Q: The target is a putative anti-sigma regulatory factor, a serine/threonine protein kinase from Roseiflexus.

Target sequence: MHTFMPDTQHIHVASGYDVVLVRQHVRQMARESGFTLPLQARMTAVVSEIARMALDHHWNADFTFRRITHRGYNEIEVLCRSDCMRRDQESVAGLLHDVQALIGDGTLVVNQHIGQLTIRFHA

Starting antibody Fv, numbered sequentially along each chain: VH: QVQLLQSGAELVRPGASVTLSCKASGYTFTDYHIHWVKQTPVRGLDWIGAFSPQLGVAASNQKVKGRAILTADKSSSTAYMELRSLTSEDSAVYYCTRTNPKDYDPVWGTGTTVTVSS VL: DVLMTQTPLSLPVSLGGQASISCRSSQSLLGRYRYLSLEWYLQKPGQSPKLLIYKVSNRASGVPDRFSGSGSGTDFTLKISRVETEDLGVYYCFQSGYDYPTFGGGTKLEIK

Here is the predicted structure of the unmutated complex.
Amino acid sequence: MHTFMPDTQHIHVASGYDVVLVRQHVRQMARESGFTLPLQARMTAVVSEIARMALDHHWNADFTFRRITHRGYNEIEVLCRSDCMRRDQESVAGLLHDVQALIGDGTLVVNQHIGQLTIRFHA
Amino acid sequence: QVQLLQSGAELVRPGASVTLSCKASGYTFTDYHIHWVKQTPVRGLDWIGAFSPQLGVAASNQKVKGRAILTADKSSSTAYMELRSLTSEDSAVYYCTRTNPKDYDPVWGTGTTVTVSS
Amino acid sequence: DVLMTQTPLSLPVSLGGQASISCRSSQSLLGRYRYLSLEWYLQKPGQSPKLLIYKVSNRASGVPDRFSGSGSGTDFTLKISRVETEDLGVYYCFQSGYDYPTFGGGTKLEIK
């Protein structure tokens, strides 16, 4: 079957295999978007850690994936949304500490009051 | 009404391949994952893998790595599992199932019996 | 993979009696990667499996309160009070907290 990716894709993370699916999807998106192997690995590690945090802390989080094509480069955006995350400031702070070195040229934006993390990497 | 209707029984020779189908109805197909579970009298239930129609990716058990290919056709709301290089150990009933994480009300398919005989 | 060990393999009980089924995981199902992800299924003869218990102790919709689940860490128990003929079949525990979900080997409940 030939599958075209829609404008946005989403997955609910509630089980260990959901974390595996998130990891595999981000890696594939990064590869298809022309990311270097080191960049593929960094983005995959960041998003995988966020998904694992969401699972371990019962955030019941929804992940949304989007490719953004700019003039001269491609960008991948991942949104993680959870009502439970709004009230879990300590876990979010720990996550930021743990993944800060992996972000590099990318961004990780916390919008705590709506329970949202936004991750962006570009090639 | 949410239903998963599976294809009929298969009788196949060792070394062949088989493709099992799982047709979903009563819900938005791309909103949920389809899981495949093997059942034998000796080993009971054994998770094979999952496919996400939304993401177009699969995860599978190491025991069947490379032999099980999980796919779907969104236009027909049908999930597929192809098993390659069959042996007698693959003789089993195979279920597809859809899980809803919010309300913990999984829907199981009707099952497909695969018999691999020499 | 996380090994799920069920005991006993076969459990004969009298109608109206009590049954207790044990499930032990080779790794903890609580904590960091070990959230409560333990489920119990019943497969009646000739039927597909049906969910009985999720998150260790929550009954699925339509499951009578004579079914109860308990446990934590590596040790989990399903108890059935006042067993009825409709309870016959094979019971499986199941974990989905680790990357690859696994079932227990099953416990066949039989009426004597």

A: All the structures and binding effects here are computer predictions, not laboratory measurements.

Q: The first step changes heavy leucine 55 to methionine. This CDR-H2 leucine rests against target Gln9, Ile11, His25 and Phe65. Would the variant be preferred over the starting design, our reference?

A: No, the reference is predicted to bind better. Methionine keeps target Ile11 and His25 and reaches Leu21, but loses Gln9 and Phe65. A branched side chain probably fills this spot more snugly.

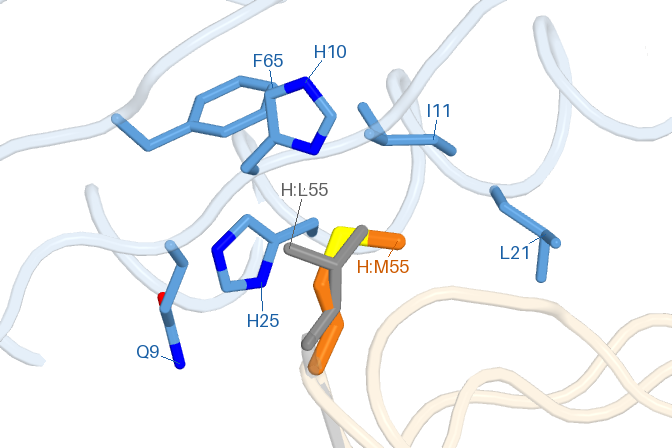
Heavy leucine 55 to methionine near target Ile11, His25 and Phe65, with the old side chain gray, the new one orange and target residues blue. Here and below, any dashes link polar atoms that lie close in one sampled model; only those that persist from model to model count as bonds in the text.

Q: Does changing that same heavy leucine 55 to phenylalanine make the association less stable?

A: Yes, much less stable in the prediction. No reliable binding arrangement emerges, perhaps because the rigid ring is too bulky. Leucine stays.

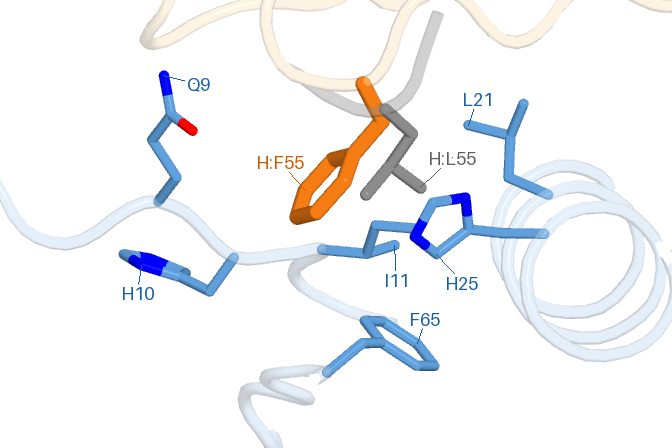
Heavy leucine 55 to phenylalanine near target Ile11, His25 and Phe65.

Q: Heavy Gln54 lies against target Gln9 and His10, hydrogen-bonding to Thr8's backbone and, through its own backbone, to Gln9. Up, down or flat: binding after glutamine 54 to glutamate?

A: Up, as modelled, so this becomes the reference. Glutamate keeps the Gln9 bond and trades Thr8 for the backbone of target His10, where a carboxylate may be a good acceptor. Elsewhere, heavy Val57 gains target Gln24, heavy Leu55 loses Gln9, and heavy His35 loses its hydrogen bond to Tyr17.

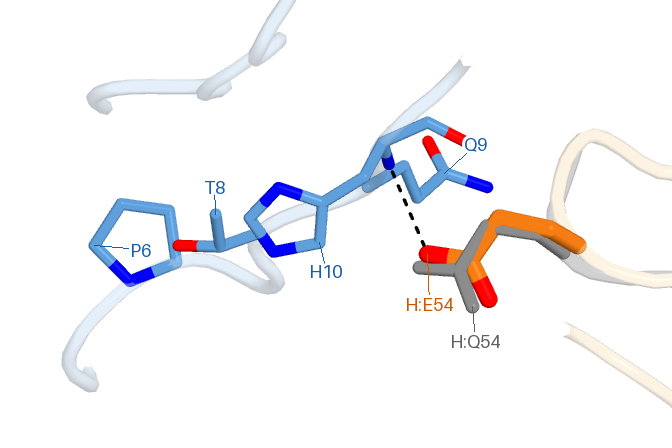
Heavy glutamine 54 to glutamate beside target Thr8, Gln9 and His10.

Q: In CDR-L3, light Tyr98 grazes target Gly16 and Tyr17, while light Asp99 touches Val20 and forms a salt bridge with Arg52. What do tyrosine 98 to tryptophan and aspartate 99 to glutamate together do to affinity?

A: Nothing meaningful; predicted affinity holds steady, and neither is kept. Tryptophan remains peripheral. Glutamate touches target Gly16 and Val20 and pairs with Arg23 instead, plausibly an even exchange of salt bridges.

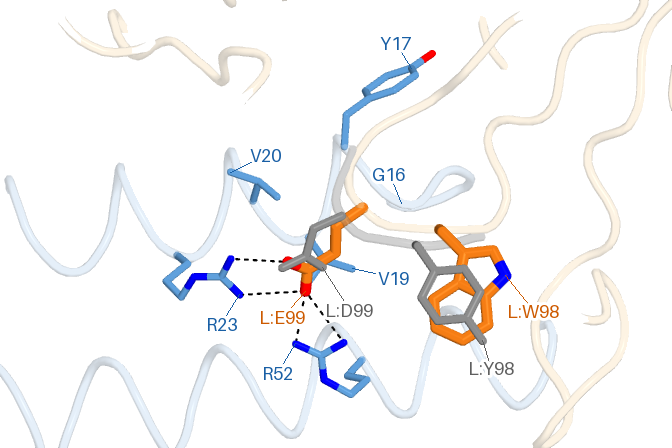
Light tyrosine 98 to tryptophan and aspartate 99 to glutamate near target Val20, Arg23 and Arg52.

Q: Heavy Val57 contacts target Gln24 and His25, and heavy Thr99 in CDR-H3 brushes Tyr17. Does combining valine 57 to isoleucine with threonine 99 to leucine enhance binding?

A: No, computed binding is about the same, so the reference stands. Isoleucine adds target Leu21, while leucine still only brushes Tyr17. Other gains, including heavy Trp47 against target Tyr17, may be offset as heavy Leu55 loses Phe65 and heavy Lys102 loses its salt bridge to Asp62.

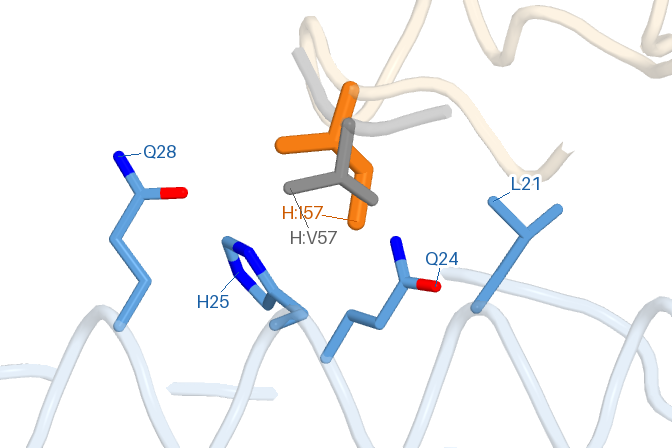
Heavy valine 57 to isoleucine near target Leu21, Gln24 and His25.

Q: Heavy His33 in CDR-H1 sits against target Ile11 and Leu21. Would histidine 33 to tyrosine be preferred?

A: No, the reference is predicted to bind far better. Yet tyrosine keeps both contacts, adds target Tyr17 and hydrogen-bonds to Asp18. The contacts do not explain the drop.

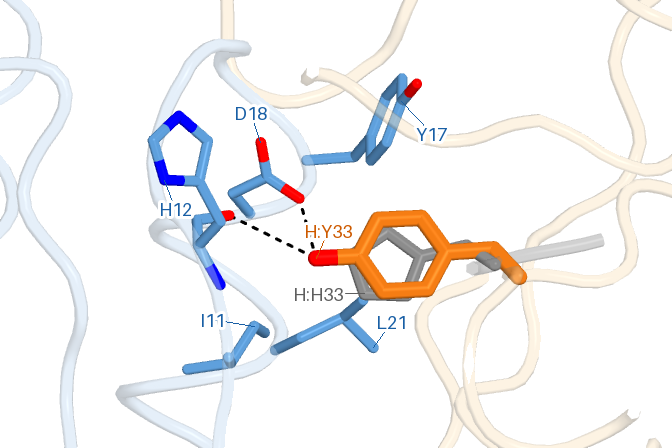
Heavy histidine 33 to tyrosine among target Ile11, Tyr17, Asp18 and Leu21.

Q: Light Gly97 only skims target Gly16 and Leu55. Does glycine 97 to serine destabilize the association?

A: No, modelled stability is about the same, and glycine stays. Serine is likewise at the fringe, which probably explains the tolerance, although neighboring light Ser96 gains a hydrogen bond to target Ser15.

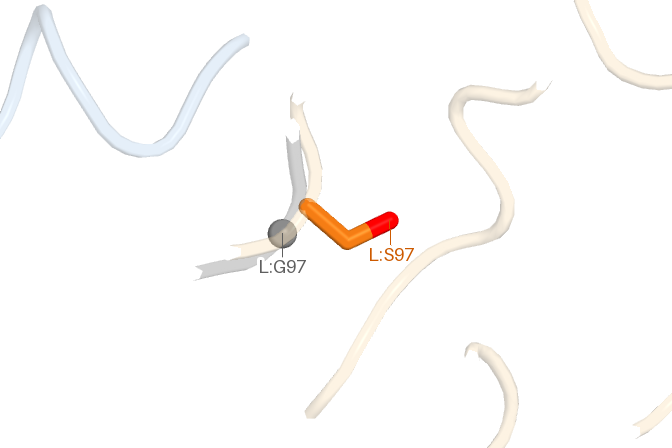
Close-up of light glycine 97 to serine.

Q: Heavy Lys102 touches target His12 and pairs with Asp62; light Ser37 has no consistent contact. Is binding up, down or flat after lysine 102 to phenylalanine plus serine 37 to leucine?

A: Up, by prediction, and both enter the reference. Phenylalanine gives up the salt bridge but stays against target His12, leucine reaches Ser15, and heavy Leu55 regains Gln9. Added nonpolar packing may outweigh the lost charge pair, though neither substitution can be credited alone.

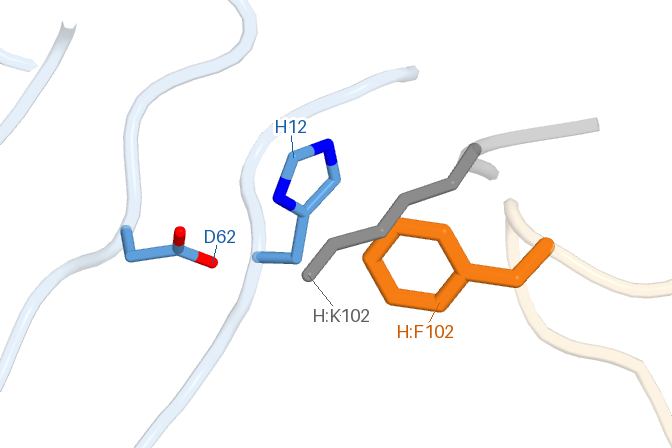
Heavy lysine 102 to phenylalanine beside target His12 and Asp62.

Q: Heavy Gly56 makes glancing contact with target Gln28. What does glycine 56 to aspartate do to affinity?

A: Expected affinity holds steady, so the reference is unchanged. Aspartate hardly reaches Gln28 either, and probably faces solvent.

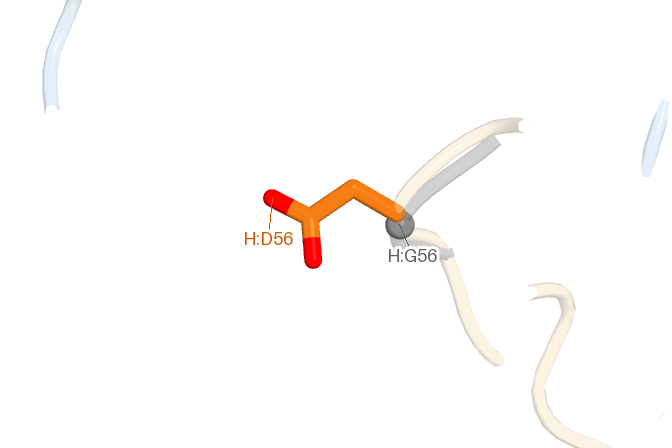
Close-up of heavy glycine 56 to aspartate.

Q: In CDR-L1, light Tyr33 lies on target Asp56 and His57, and light Arg34's backbone hydrogen-bonds to target His58. Do tyrosine 33 to leucine and arginine 34 to methionine enhance binding?

A: No, they sharply reduce predicted binding and are dropped. The variant has no dependable placement on the target. Two nonpolar side chains may suit this polar patch poorly or reshape the loop; either could be responsible.

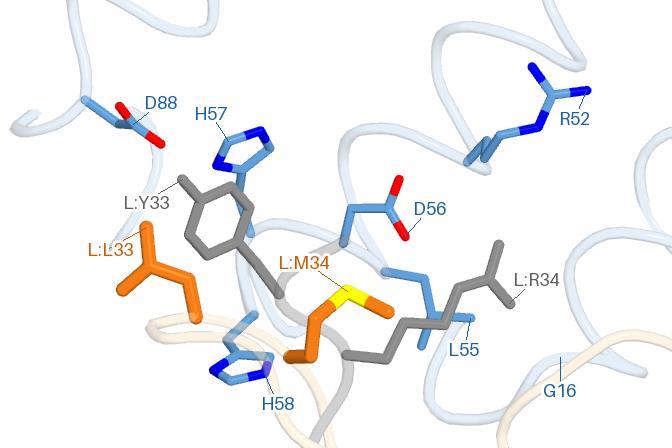
Light tyrosine 33 to leucine and arginine 34 to methionine, overlaid on the earlier design's pose near target Asp56, His57 and His58.

Q: Light Leu30 has no lasting target contact, and light Asp99 now touches only target Val20. Would leucine 30 to valine with aspartate 99 to glutamate be preferred?

A: Yes, this variant is predicted to bind better and becomes the reference. Valine stays off the target, glutamate keeps Val20 and adds a salt bridge to Arg23, and heavy Ser52 meets target Leu21. Unlike in step four, the bridge is an addition instead of an exchange. That may explain the gain, but valine could contribute indirectly.

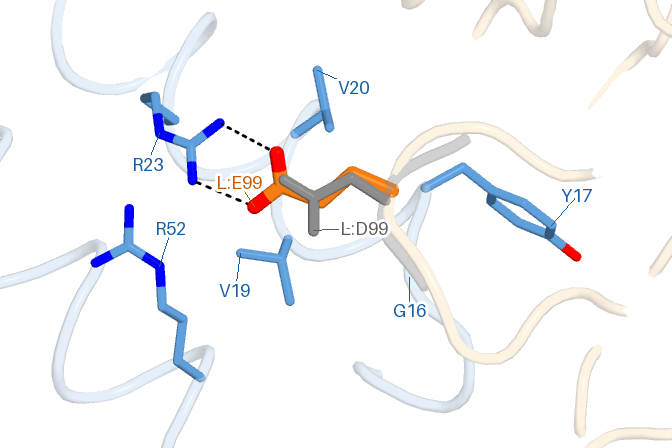
Light aspartate 99 to glutamate near target Val20, Arg23 and Arg52.

Q: Heavy Leu55 currently contacts target Ile11, His25 and Phe65. Does leucine 55 to glutamine make the association less stable?

A: Yes, far less stable as computed, so leucine remains. Glutamine keeps Ile11 and His25 and hydrogen-bonds to target His10's backbone, but loses Phe65. The binder shifts, and heavy His33 loses target Ile11, Asp18 and Leu21. Taken with methionine and phenylalanine, this suggests the site needs both leucine's shape and its hydrophobicity.

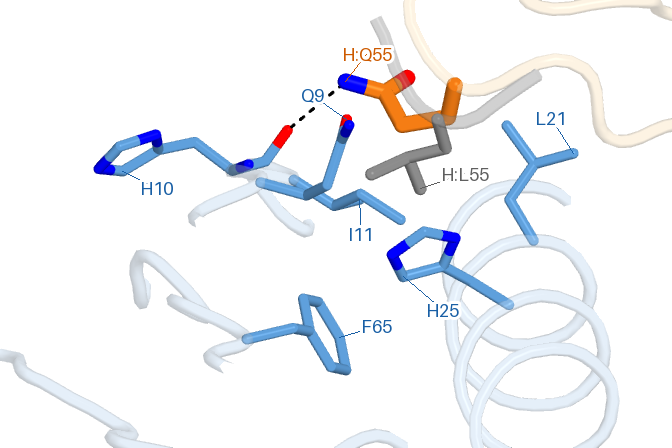
Heavy leucine 55 to glutamine near target His10, Ile11, His25 and Phe65.

Q: Heavy Ser52 and Val57 both touch target Leu21, and the valine also meets Gln24 and His25. Up, down or flat after serine 52 to leucine and valine 57 to tyrosine?

A: Far down in the prediction, and neither is kept. No credible bound arrangement appears. Enlarging both probably crowds the target helix, although their separate effects are unknown.

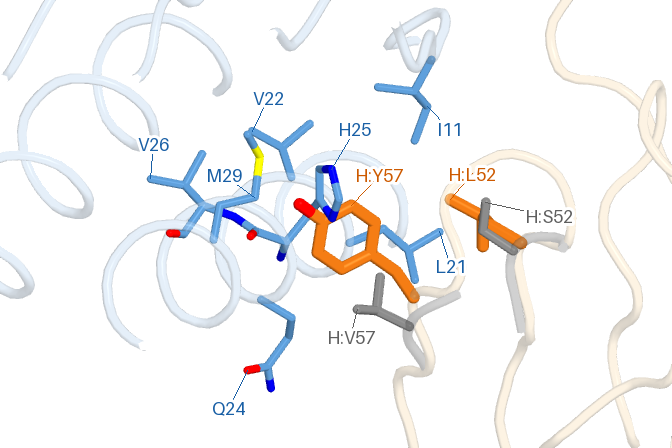
Heavy serine 52 to leucine and valine 57 to tyrosine, overlaid on the earlier design's pose near target Leu21, Gln24 and His25.

Q: Heavy Phe102 leans on target His12. Light Tyr35 rests on target His58 and hydrogen-bonds to it through its own backbone. What do phenylalanine 102 to serine and tyrosine 35 to proline do to affinity?

A: They greatly lower predicted affinity, so the reference holds. Serine scarcely reaches His12, heavy Pro101 loses it too, and heavy Ser52 loses target Leu21. The new proline touches target Leu55 and His58 without the hydrogen bond. Lost packing, a distorted CDR-L1 or both could be the cause.

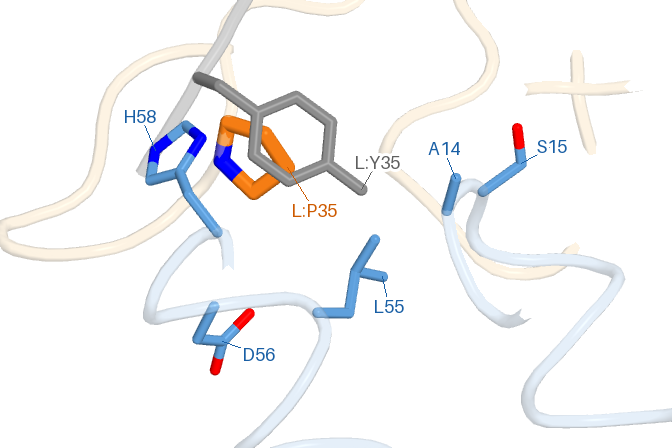
Light tyrosine 35 to proline near target Leu55 and His58.

Q: Does changing that same light tyrosine 35 to phenylalanine enhance binding?

A: No, modelled binding is essentially unaltered, and tyrosine stays. Phenylalanine makes no consistent target contact, so the His58 interactions appear dispensable. The previous drop therefore more likely reflects proline itself or the loss of heavy Phe102.

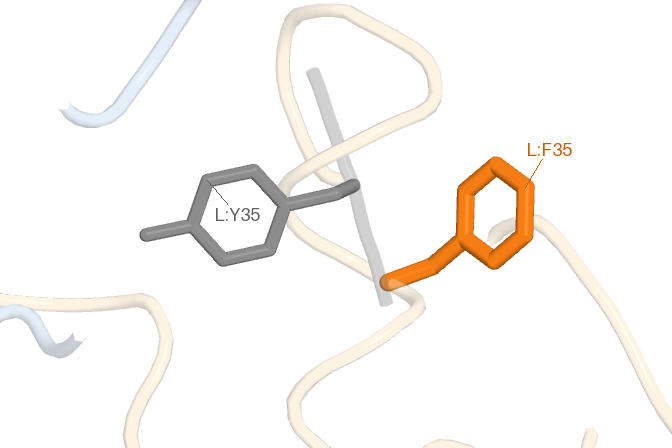
Light tyrosine 35 to phenylalanine, with the old binder overlaid on the new pose.

Q: Which design is best overall?

A: The reference from step eleven, predicted to bind far better than the start, with a confidently modelled interface. It carries heavy Glu54 and Phe102 and light Val30, Leu37 and Glu99.

Its sequence: VH: QVQLLQSGAELVRPGASVTLSCKASGYTFTDYHIHWVKQTPVRGLDWIGAFSPELGVAASNQKVKGRAILTADKSSSTAYMELRSLTSEDSAVYYCTRTNPFDYDPVWGTGTTVTVSS VL: DVLMTQTPLSLPVSLGGQASISCRSSQSLVGRYRYLLLEWYLQKPGQSPKLLIYKVSNRASGVPDRFSGSGSGTDFTLKISRVETEDLGVYYCFQSGYEYPTFGGGTKLEIK

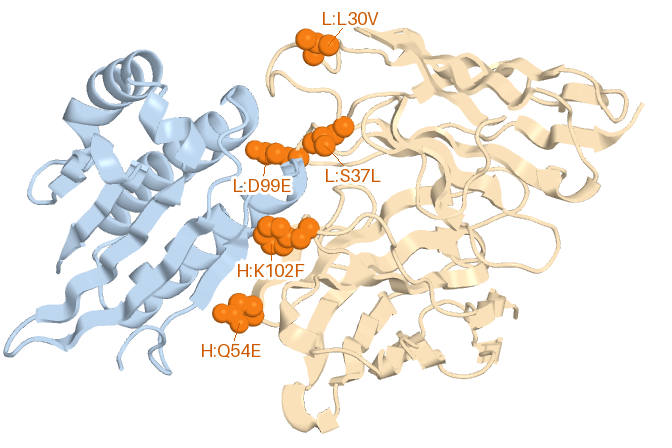
The whole final complex, with the target pale blue, the binder pale orange and side chains that differ from the start as orange spheres.

Q: What does this target want from a binder?

A: The predictions favor closely fitted packing around target Ile11, Leu21, His25 and Phe65. That means leucine at heavy 55, histidine at heavy 33, which also hydrogen-bonds to target Asp18, a small residue at heavy 52, and valine or isoleucine at heavy 57. Heavy His35 and light Pro101 cover target Tyr17, while light Ser96 bonds backbone to backbone with Gly16.

Around this core, they favor glutamate at heavy 54 for target His10's backbone. Phenylalanine at heavy 102 against target His12 and glutamate at light 99 facing Arg23 also fit, though each arrived with a partner substitution.

They disfavor methionine, phenylalanine or glutamine at heavy 55, tyrosine at heavy 33, enlarging heavy 52 and 57 together, and replacing light Tyr33 and Arg34 together with nonpolar residues. Proline at light 35 is suspect. The substitutions tried at fringe positions such as heavy 56 and light 97 offer no predicted gain.